# Substitutions in a nanobody against PTS sugar transporter subunit IIB

The target is PTS sugar transporter subunit IIB.

Target sequence: MKILVVCGNGLGSSFIVEMNVKKALGELGIEADVSHTDLATSKTEPADYYIGSQDIITNLDDGNRKIIPLVNLLNQQELKDALQKHIVTEG

Starting nanobody, numbered sequentially along the chain: QVQLQESGGGLVQAGGSLRLSCAASGSTSIIDVMGWYRQAPGKQRELVAVIHEDLIRYADSVKGRFTISRDNAKNTVYLQMDSLRPEDTAVYYCNAERVQGPPAQYWGQGTQVTVSS

Here is the predicted structure of the unmutated complex.
Amino acid sequence: MKILVVCGNGLGSSFIVEMNVKKALGELGIEADVSHTDLATSKTEPADYYIGSQDIITNLDDGNRKIIPLVNLLNQQELKDALQKHIVTEG
Amino acid sequence: QVQLQESGGGLVQAGGSLRLSCAASGSTSIIDVMGWYRQAPGKQRELVAVIHEDLIRYADSVKGRFTISRDNAKNTVYLQMDSLRPEDTAVYYCNAERVQGPPAQYWGQGTQVTVSS
Repeated sequence: MKILVVCGNGLGSSFIVEMNVKKALGELGIEADVSHTDLATSKTEPADYYIGSQDIITNLDDGNRKIIPLVNLLNQQELKDALQKHIVTEG
Repeated sequence: QVQLQESGGGLVQAGGSLRLSCAASGSTSIIDVMGWYRQAPGKQRELVAVIHEDLIRYADSVKGRFTISRDNAKNTVYLQMDSLRPEDTAVYYCNAERVQGPPAQYWGQGTQVTVSS
């Protein structure tokens, strides 16, 4: 399973959000390869799930991608709830 | 509106230590992630270290020698630089990012670090 974090700029925050996603997956017992990229690259990079802020990730919602929109990418509980919902329950 | 002011740069011999500080002012409640970048003459700016709560990432070239820390009460981030090498010579920039809501980034003016052999 591949999860792509779409953060927009590739600065330090992209690494922090990726680390936060990995931490949440570990707490849920979900195995996945996690990486991050900018919005433009994400449009051509295949993944099983695409995680990002609502404003950014809706640009990837073409009916063929599984998107996981978040309000706060740094909120651990929101992230765990979203992963549980989209990957475990609906997945 | 966030303003960042670096301090603590200077000239030091190889093997020495420096501690950089970056004080944030203005709308500091919007700051999520803080970090340090550096730019040597003729090179691109590169990440040195980044911190958010207990999550920290270092560039491979500084891992084990540099330590980032943050004092939220003072809205200040620090970079303790030990075992300095001449290749660490650069202008060091403080950075702050908003991740919640519309993304934003803020930069300081930079502080010069020069490591003599």

Every structure and every effect on binding described here comes from computation, not from experiment.

## Ile56 to Val

Changing Ile56 to Val in the nanobody's CDR2 has a neutral predicted effect. The isoleucine only grazes target Ile16 and Met19, and the valine, shorter by one carbon, grazes Met19 alone. A side chain so marginal to the interface probably has little to lose by being trimmed. The starting design remains the parent sequence.

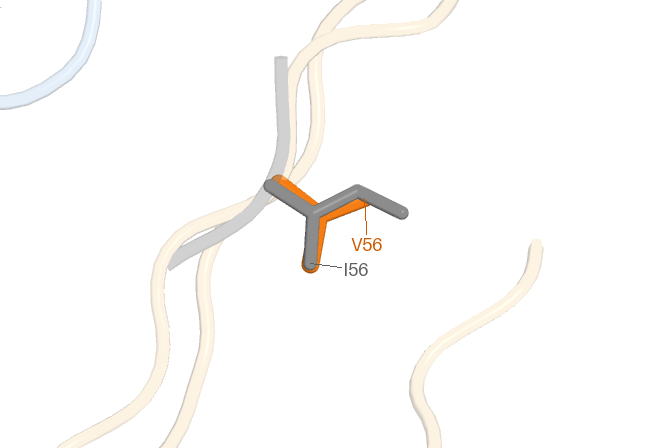
Ile56 to Val, with the old side chain in gray and the new one in orange; target residues, blue in the close-ups, are too distant to be drawn here. These views use one predicted model apiece and draw its polar contacts as dashes; the discussion ignores those that don't recur across predictions.

## Glu97 to Lys

For Glu97 to Lys, in CDR3, the predicted effect is strongly negative. The glutamate hydrogen bonds to target Asn9 and Ser13, including the Ser13 backbone, and packs against Leu11 and Ser13. With lysine, no reliable bound arrangement emerges, so its contacts cannot be described. A carboxylate accepts hydrogen bonds, whereas lysine's longer, positively charged side chain can only donate them, which may make it a poor match for this site. The substitution is dropped.

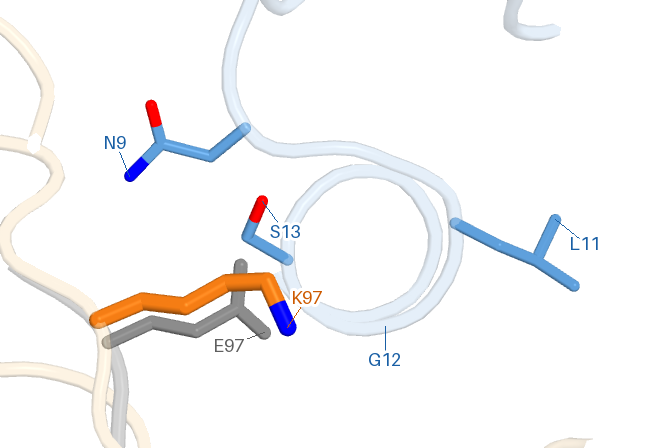
Glu97 to Lys, shown with target Asn9, Leu11, Gly12 and Ser13.

## Glu97 to Ser

The predicted effect of Glu97 to Ser is neutral. Serine makes only faint contact with target Asn9 and Ser13, giving up the glutamate's hydrogen bonds, and nanobody Gln105 no longer packs against target Leu11. However, the backbone of nanobody Arg98 gains a hydrogen bond to target Asn9, which may compensate. A negative charge is evidently not essential in the model, and a small polar residue can be accommodated. The parent sequence keeps Glu97.

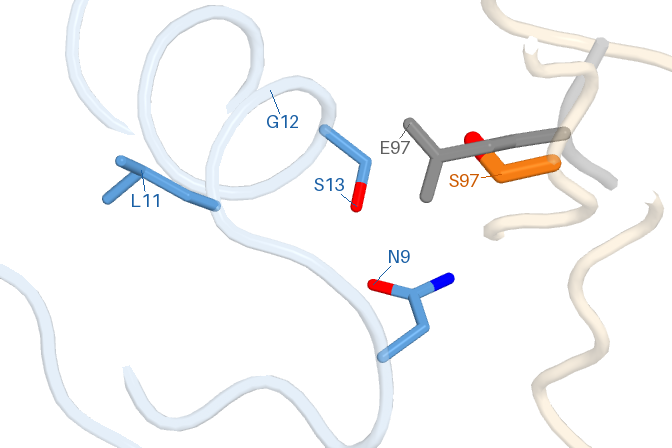
Glu97 to Ser, with target residues Asn9, Leu11, Gly12 and Ser13.

## Val99 to Asn

Val99 to Asn, also in CDR3, has a negative predicted effect. Valine rests against Leu73 and Leu74 in a target loop. Asparagine keeps the Leu74 contact and forms a hydrogen bond to target Ser13, but loses Leu73. The new bond apparently does not repay the cost of placing a polar amide beside the leucines, and valine stays.

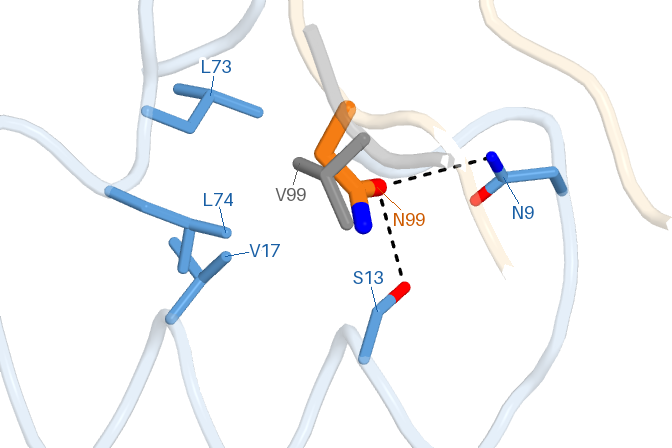
Val99 to Asn among target Asn9, Ser13, Val17, Leu73 and Leu74.

## Leu55 to Ile

Replacing CDR2 Leu55 with its isomer, Ile, gives a negative predicted effect. Leucine lies along a target helix, against Ile16, Met19 and Asn20, while isoleucine retains only Ile16. Nanobody Arg57 picks up contact with Met19, but Gln100 loses its hydrogen bond to target Asn72.

Both side chains are hydrophobic, so shape is the likely difference: isoleucine branches nearer the backbone and seems less able to extend along the helix. Leucine is retained.

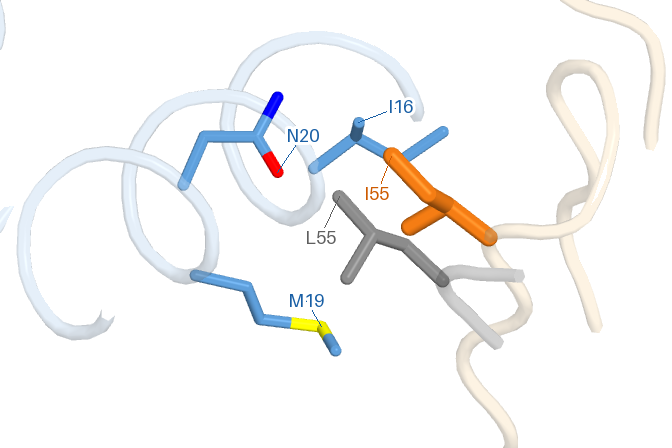
Leu55 to Ile beside target Ile16, Met19 and Asn20.

## Arg57 to Lys and Gln100 to Asn

This variant combines Arg57 to Lys in CDR2 with Gln100 to Asn in CDR3, and the predicted effect is positive. Lysine packs against target Phe15, as arginine does. Asparagine preserves the glutamine's packing and hydrogen bond with target Asn72, and adds a hydrogen bond to the backbone of target Leu73.

Other parts of CDR3 also engage. The backbones of Arg98 and Ala104 form hydrogen bonds to target Asn9, and Pro103 packs against target Gly8, although Val99 loses target Leu74. The shorter amide may draw the loop into a closer fit, but neither substitution is tested alone, so the credit cannot be divided. Both enter the parent sequence.

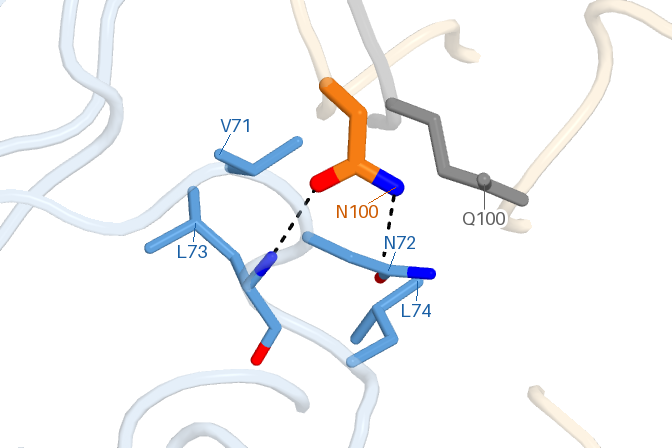
Gln100 to Asn, with target Val71, Asn72, Leu73 and Leu74.

## Gly101 to Tyr

With Gly101 to Tyr in CDR3, the predicted effect is neutral. The glycine lightly brushes target Ser53 and Asp55, and the much larger tyrosine finds no lasting partner on the target. The backbone hydrogen bonds from nanobody Arg98 and Ala104 to target Asn9 disappear, as does the packing of Pro103 on target Gly8, while Val99 regains target Leu74. These contacts do not readily explain why the variant holds level. Glycine stays in the parent sequence.

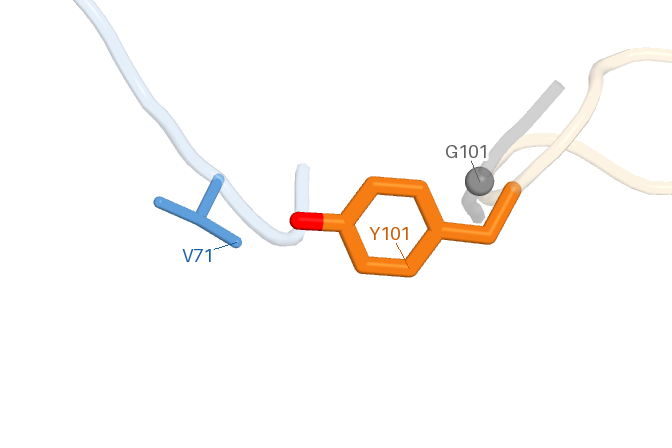
Gly101 to Tyr near target Val71, with the old binder laid onto the new pose.

## Val50 to Leu and Ala104 to Asn

Together, Val50 to Leu in CDR2 and Ala104 to Asn in CDR3 have a negative predicted effect. Leucine keeps the valine's contacts with target Gly12 and Ile16 and also reaches Phe15. Asparagine makes no steady contact with the target, so the backbone hydrogen bond from position 104 to target Asn9 is gone.

Nanobody Tyr37 and Glu97 both lose their packing on target Leu11, and Glu97 loses its hydrogen bond to Asn9, though Val99 recovers target Leu74. A looser hold on the Asn9 and Leu11 loop is a plausible cause. Either larger side chain could be responsible, and neither is carried forward.

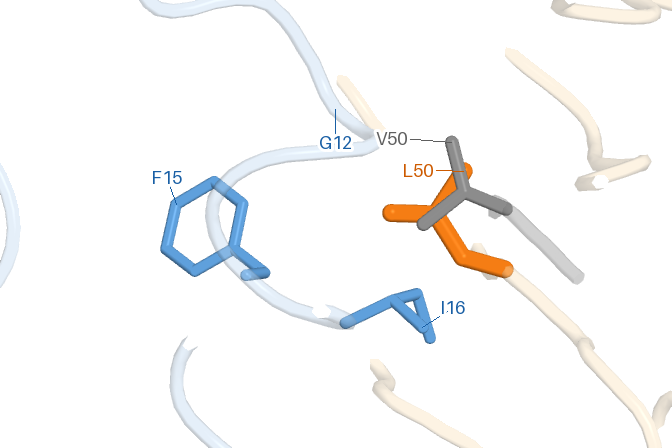
Val50 to Leu against target Gly12, Phe15 and Ile16.

## Val99 to Ile

The predicted effect is positive for Val99 to Ile. In the parent sequence, valine packs only on target Leu73, whereas isoleucine spans Ser13, Leu73 and Leu74. In the framework, Leu47 gains contact with target Gly12, while CDR residues Val33 and His52 lose theirs with target Ile16.

Isoleucine keeps valine's branching and adds a carbon, which appears to fill the space between the target's helix and its leucine-bearing loop. Taken with the asparagine variant, this suggests that nonpolar bulk serves the position better than a hydrogen bond. Ile99 joins the parent sequence.

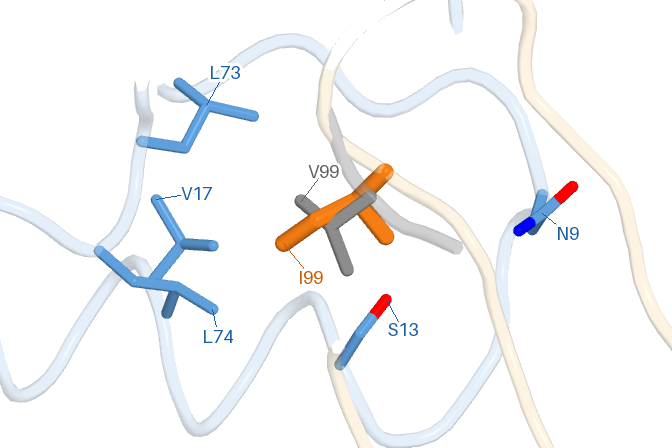
Val99 to Ile, surrounded by target Asn9, Ser13, Val17, Leu73 and Leu74.

## Pro102 to Gly

Pro102 to Gly, in CDR3, yields a negative predicted effect. Both residues have only glancing contact with target Asp55, but with glycine in place, nanobody Ile99 no longer packs on target Ser13. Proline restricts the backbone and glycine frees it, so the proline may matter mainly by holding its neighbors in position. It is kept.

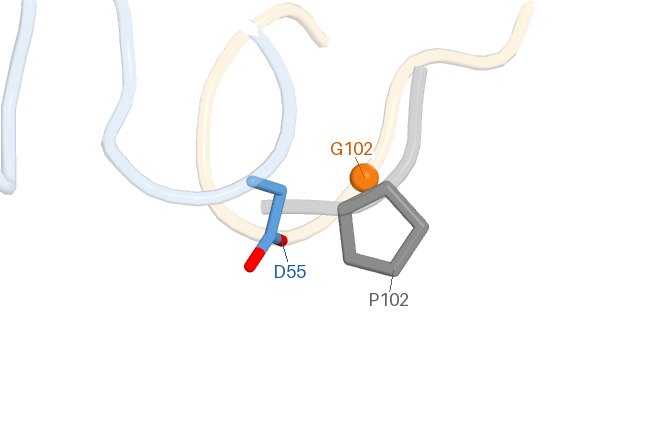
Pro102 to Gly next to target Asp55.

## Gly101 to Asn

For Gly101 to Asn, the predicted effect is negative. The glycine's slight contacts with target Ser53 and Asp55 vanish, and asparagine establishes no stable replacement. Nanobody Arg98 loses its backbone hydrogen bond to target Asn9, and Pro103 comes away from target Gly8 and Ile56. Val33 and His52 return to target Ile16, apparently without making up the difference.

A side chain here may disturb how CDR3 sits, although tyrosine causes similar losses in an earlier parent sequence with no clear penalty. The substitution is not adopted.

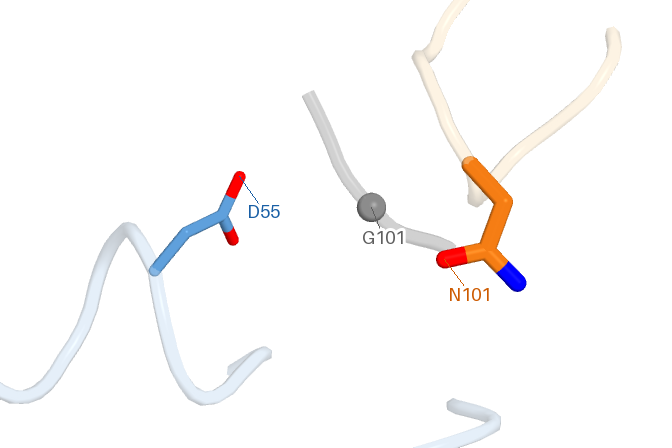
Gly101 to Asn, shown with target Asp55.

## Gly101 to Arg

Gly101 to Arg has a negative predicted effect. Arginine forms no salt bridge with target Asp55, which the glycine lies near, and merely skims target Val71. Nanobody Asn100 loses both its hydrogen bond and its packing with target Asn72, and the Arg98 backbone bond to target Asn9 is again lost. In exchange, Val33 and His52 contact target Ile16, and Ile99 reaches target Val17.

None of the replacements for Gly101 gains a firm contact of its own, and each costs neighboring residues some of theirs, though the net price varies. Glycine remains.

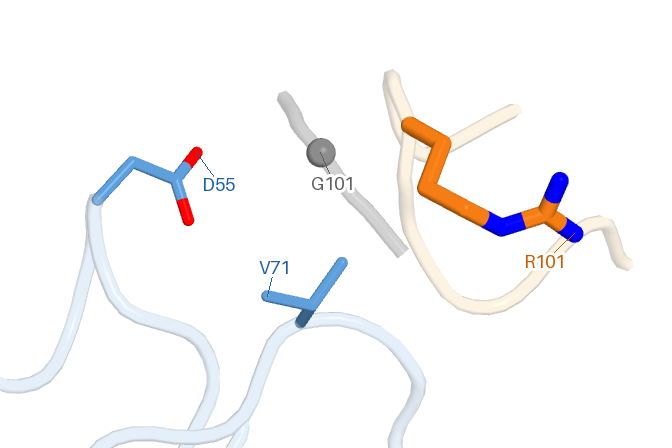
Gly101 to Arg, with target Asp55 and Val71.

## Glu97 to Leu

When the substitution is Glu97 to Leu, the predicted effect is strongly negative. Leucine still packs on target Ser13, but its side chain cannot reproduce the hydrogen bonds to Asn9 and Ser13, and the Leu11 contact is lost. The disruption spreads through the nanobody: Val33 loses target Ser13, Tyr37 loses Leu11 and Leu47 loses Gly12, although Val33 and His52 gain Ile16.

Since serine is tolerated in the starting design, missing hydrogen bonds are probably only part of the explanation. A bulky side chain that cannot accept them, whether leucine or lysine, may obstruct the target's polar groups in a way that a small hydroxyl does not. Glu97 is retained.

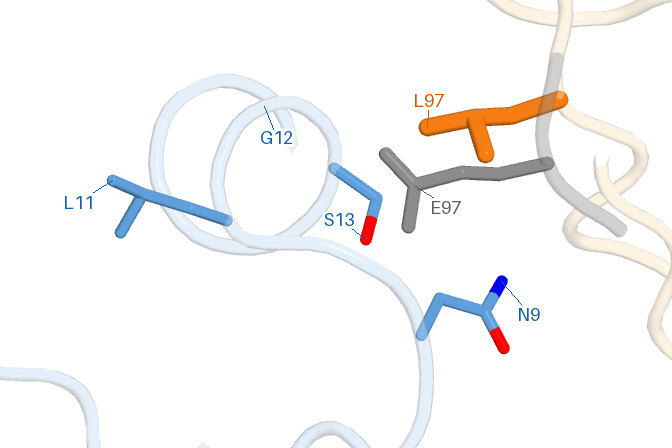
Glu97 to Leu facing target Asn9, Leu11, Gly12 and Ser13.

## Pro102 to Asp

The predicted effect of Pro102 to Asp is negative. Proline just reaches target Asp55, while aspartate has no persistent target contact. The adjacent Pro103 loses its packing on target Ile56, and nanobody His52 gains target Ile16. Repulsion between the two aspartates could contribute, but uncharged glycine is also unfavorable here, so loss of proline's rigidity is the simpler shared explanation. The parent sequence is unchanged.

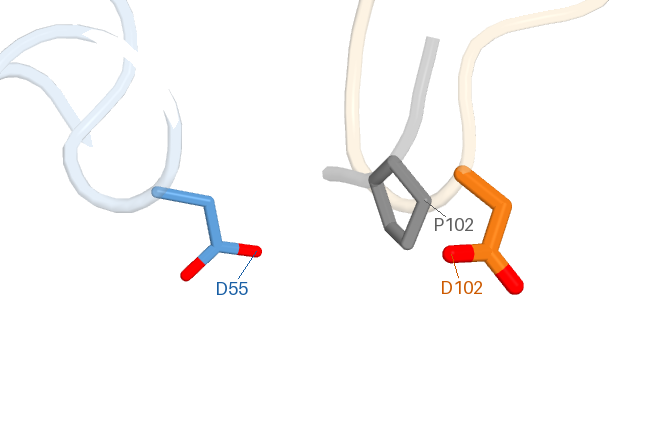
Pro102 to Asp, drawn with target Asp55.

## Leu55 to Lys

Leu55 to Lys is neutral in its predicted effect. In this parent sequence, leucine packs against target Ile16 and Asn20. Lysine keeps the Ile16 contact and hydrogen bonds to Asn20, but brings its positive charge close to target Lys23, so the gain and the repulsion may cancel. Unlike isoleucine, both leucine and lysine reach Asn20, suggesting that reach matters more here than hydrophobicity alone. Leu55 stays.

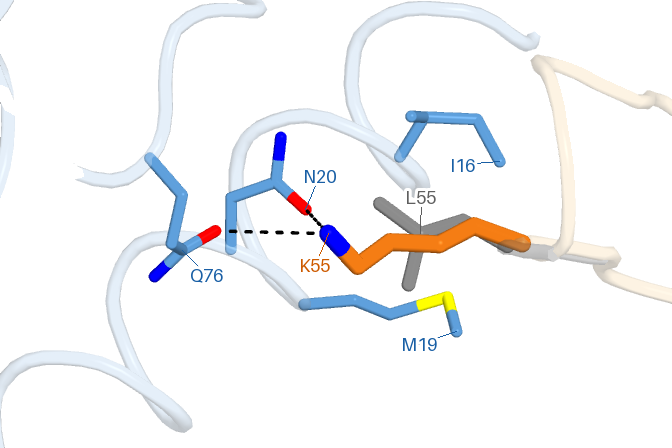
Leu55 to Lys, with target Ile16, Met19, Asn20 and Gln76.

## His52 to Gly

For His52 to Gly in CDR2, the predicted effect is positive. Histidine packs against target Leu74, whereas glycine has only slight contact with Ile16 and Leu74. Nanobody Glu53 now packs on Leu74 and Asp32 ceases to, while in CDR3, Pro102 settles against target Asp55.

Glycine contributes almost nothing directly, so the benefit is presumably indirect. Removing the ring may relieve crowding or let CDR2 adopt a better-fitting backbone shape. Gly52 is carried forward.

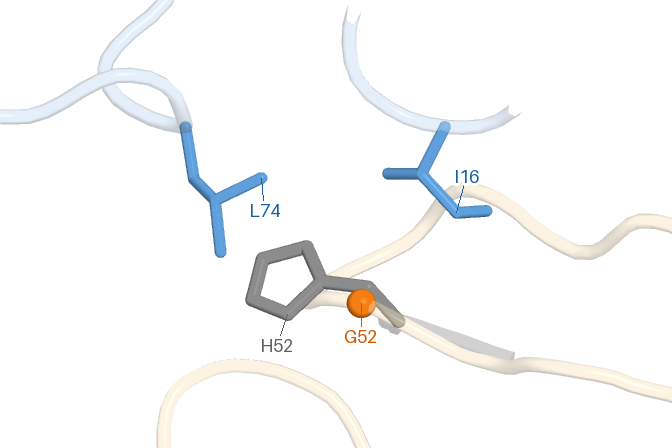
His52 to Gly near target Ile16 and Leu74.

## The resulting design

The best design overall carries His52 to Gly, Arg57 to Lys, Val99 to Ile and Gln100 to Asn. Relative to the starting nanobody, their combined predicted effect is strongly positive, and the interface is modelled with confidence.

Final sequence: QVQLQESGGGLVQAGGSLRLSCAASGSTSIIDVMGWYRQAPGKQRELVAVIGEDLIKYADSVKGRFTISRDNAKNTVYLQMDSLRPEDTAVYYCNAERINGPPAQYWGQGTQVTVSS

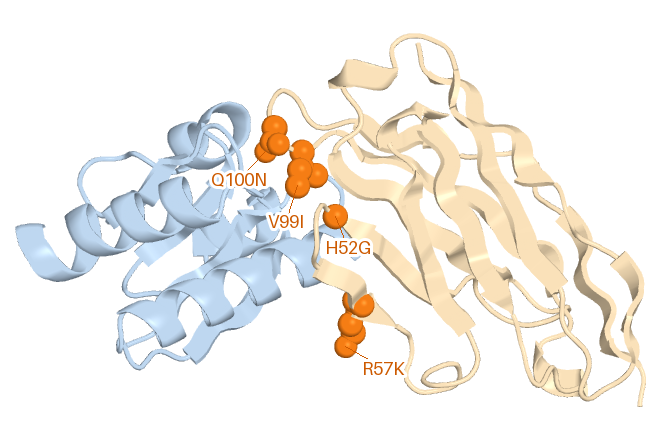
The whole final complex, with the target in pale blue, the nanobody in pale orange and the side chains that differ from the start as orange spheres.

## What this target wants from a binder

The predictions favor a polar fit around target Asn9 and Ser13. Nanobody Glu97 supplies hydrogen bonds there, supported by backbone bonds from Arg98 and Ala104 to Asn9, while Tyr37, Gln105 and Trp107 pack against target Leu11. Serine is tolerated at position 97, but lysine and leucine carry the largest predicted penalties.

At the target loop from Asn72 to Leu74, the models prefer a hydrophobic side chain at position 99, with isoleucine ahead of valine and asparagine behind it. Asn100 hydrogen bonds to this loop, although its benefit is seen only together with Lys57.

Along the target helix from Gly12 to Asn20, nanobody Val33, Leu47, Val50, Leu55 and Lys57 provide the packing. Position 55 appears to need a side chain that reaches Asn20, as leucine and lysine do and isoleucine does not.

Loop shape also seems to count. The predictions favor glycine over histidine at 52, proline over glycine or aspartate at 102, and leaving Gly101 alone, since tyrosine brings no gain and asparagine and arginine are unfavorable. They argue against pairing Leu50 with Asn104 and, more generally, against added bulk that loosens the contacts around target Asn9 and Leu11.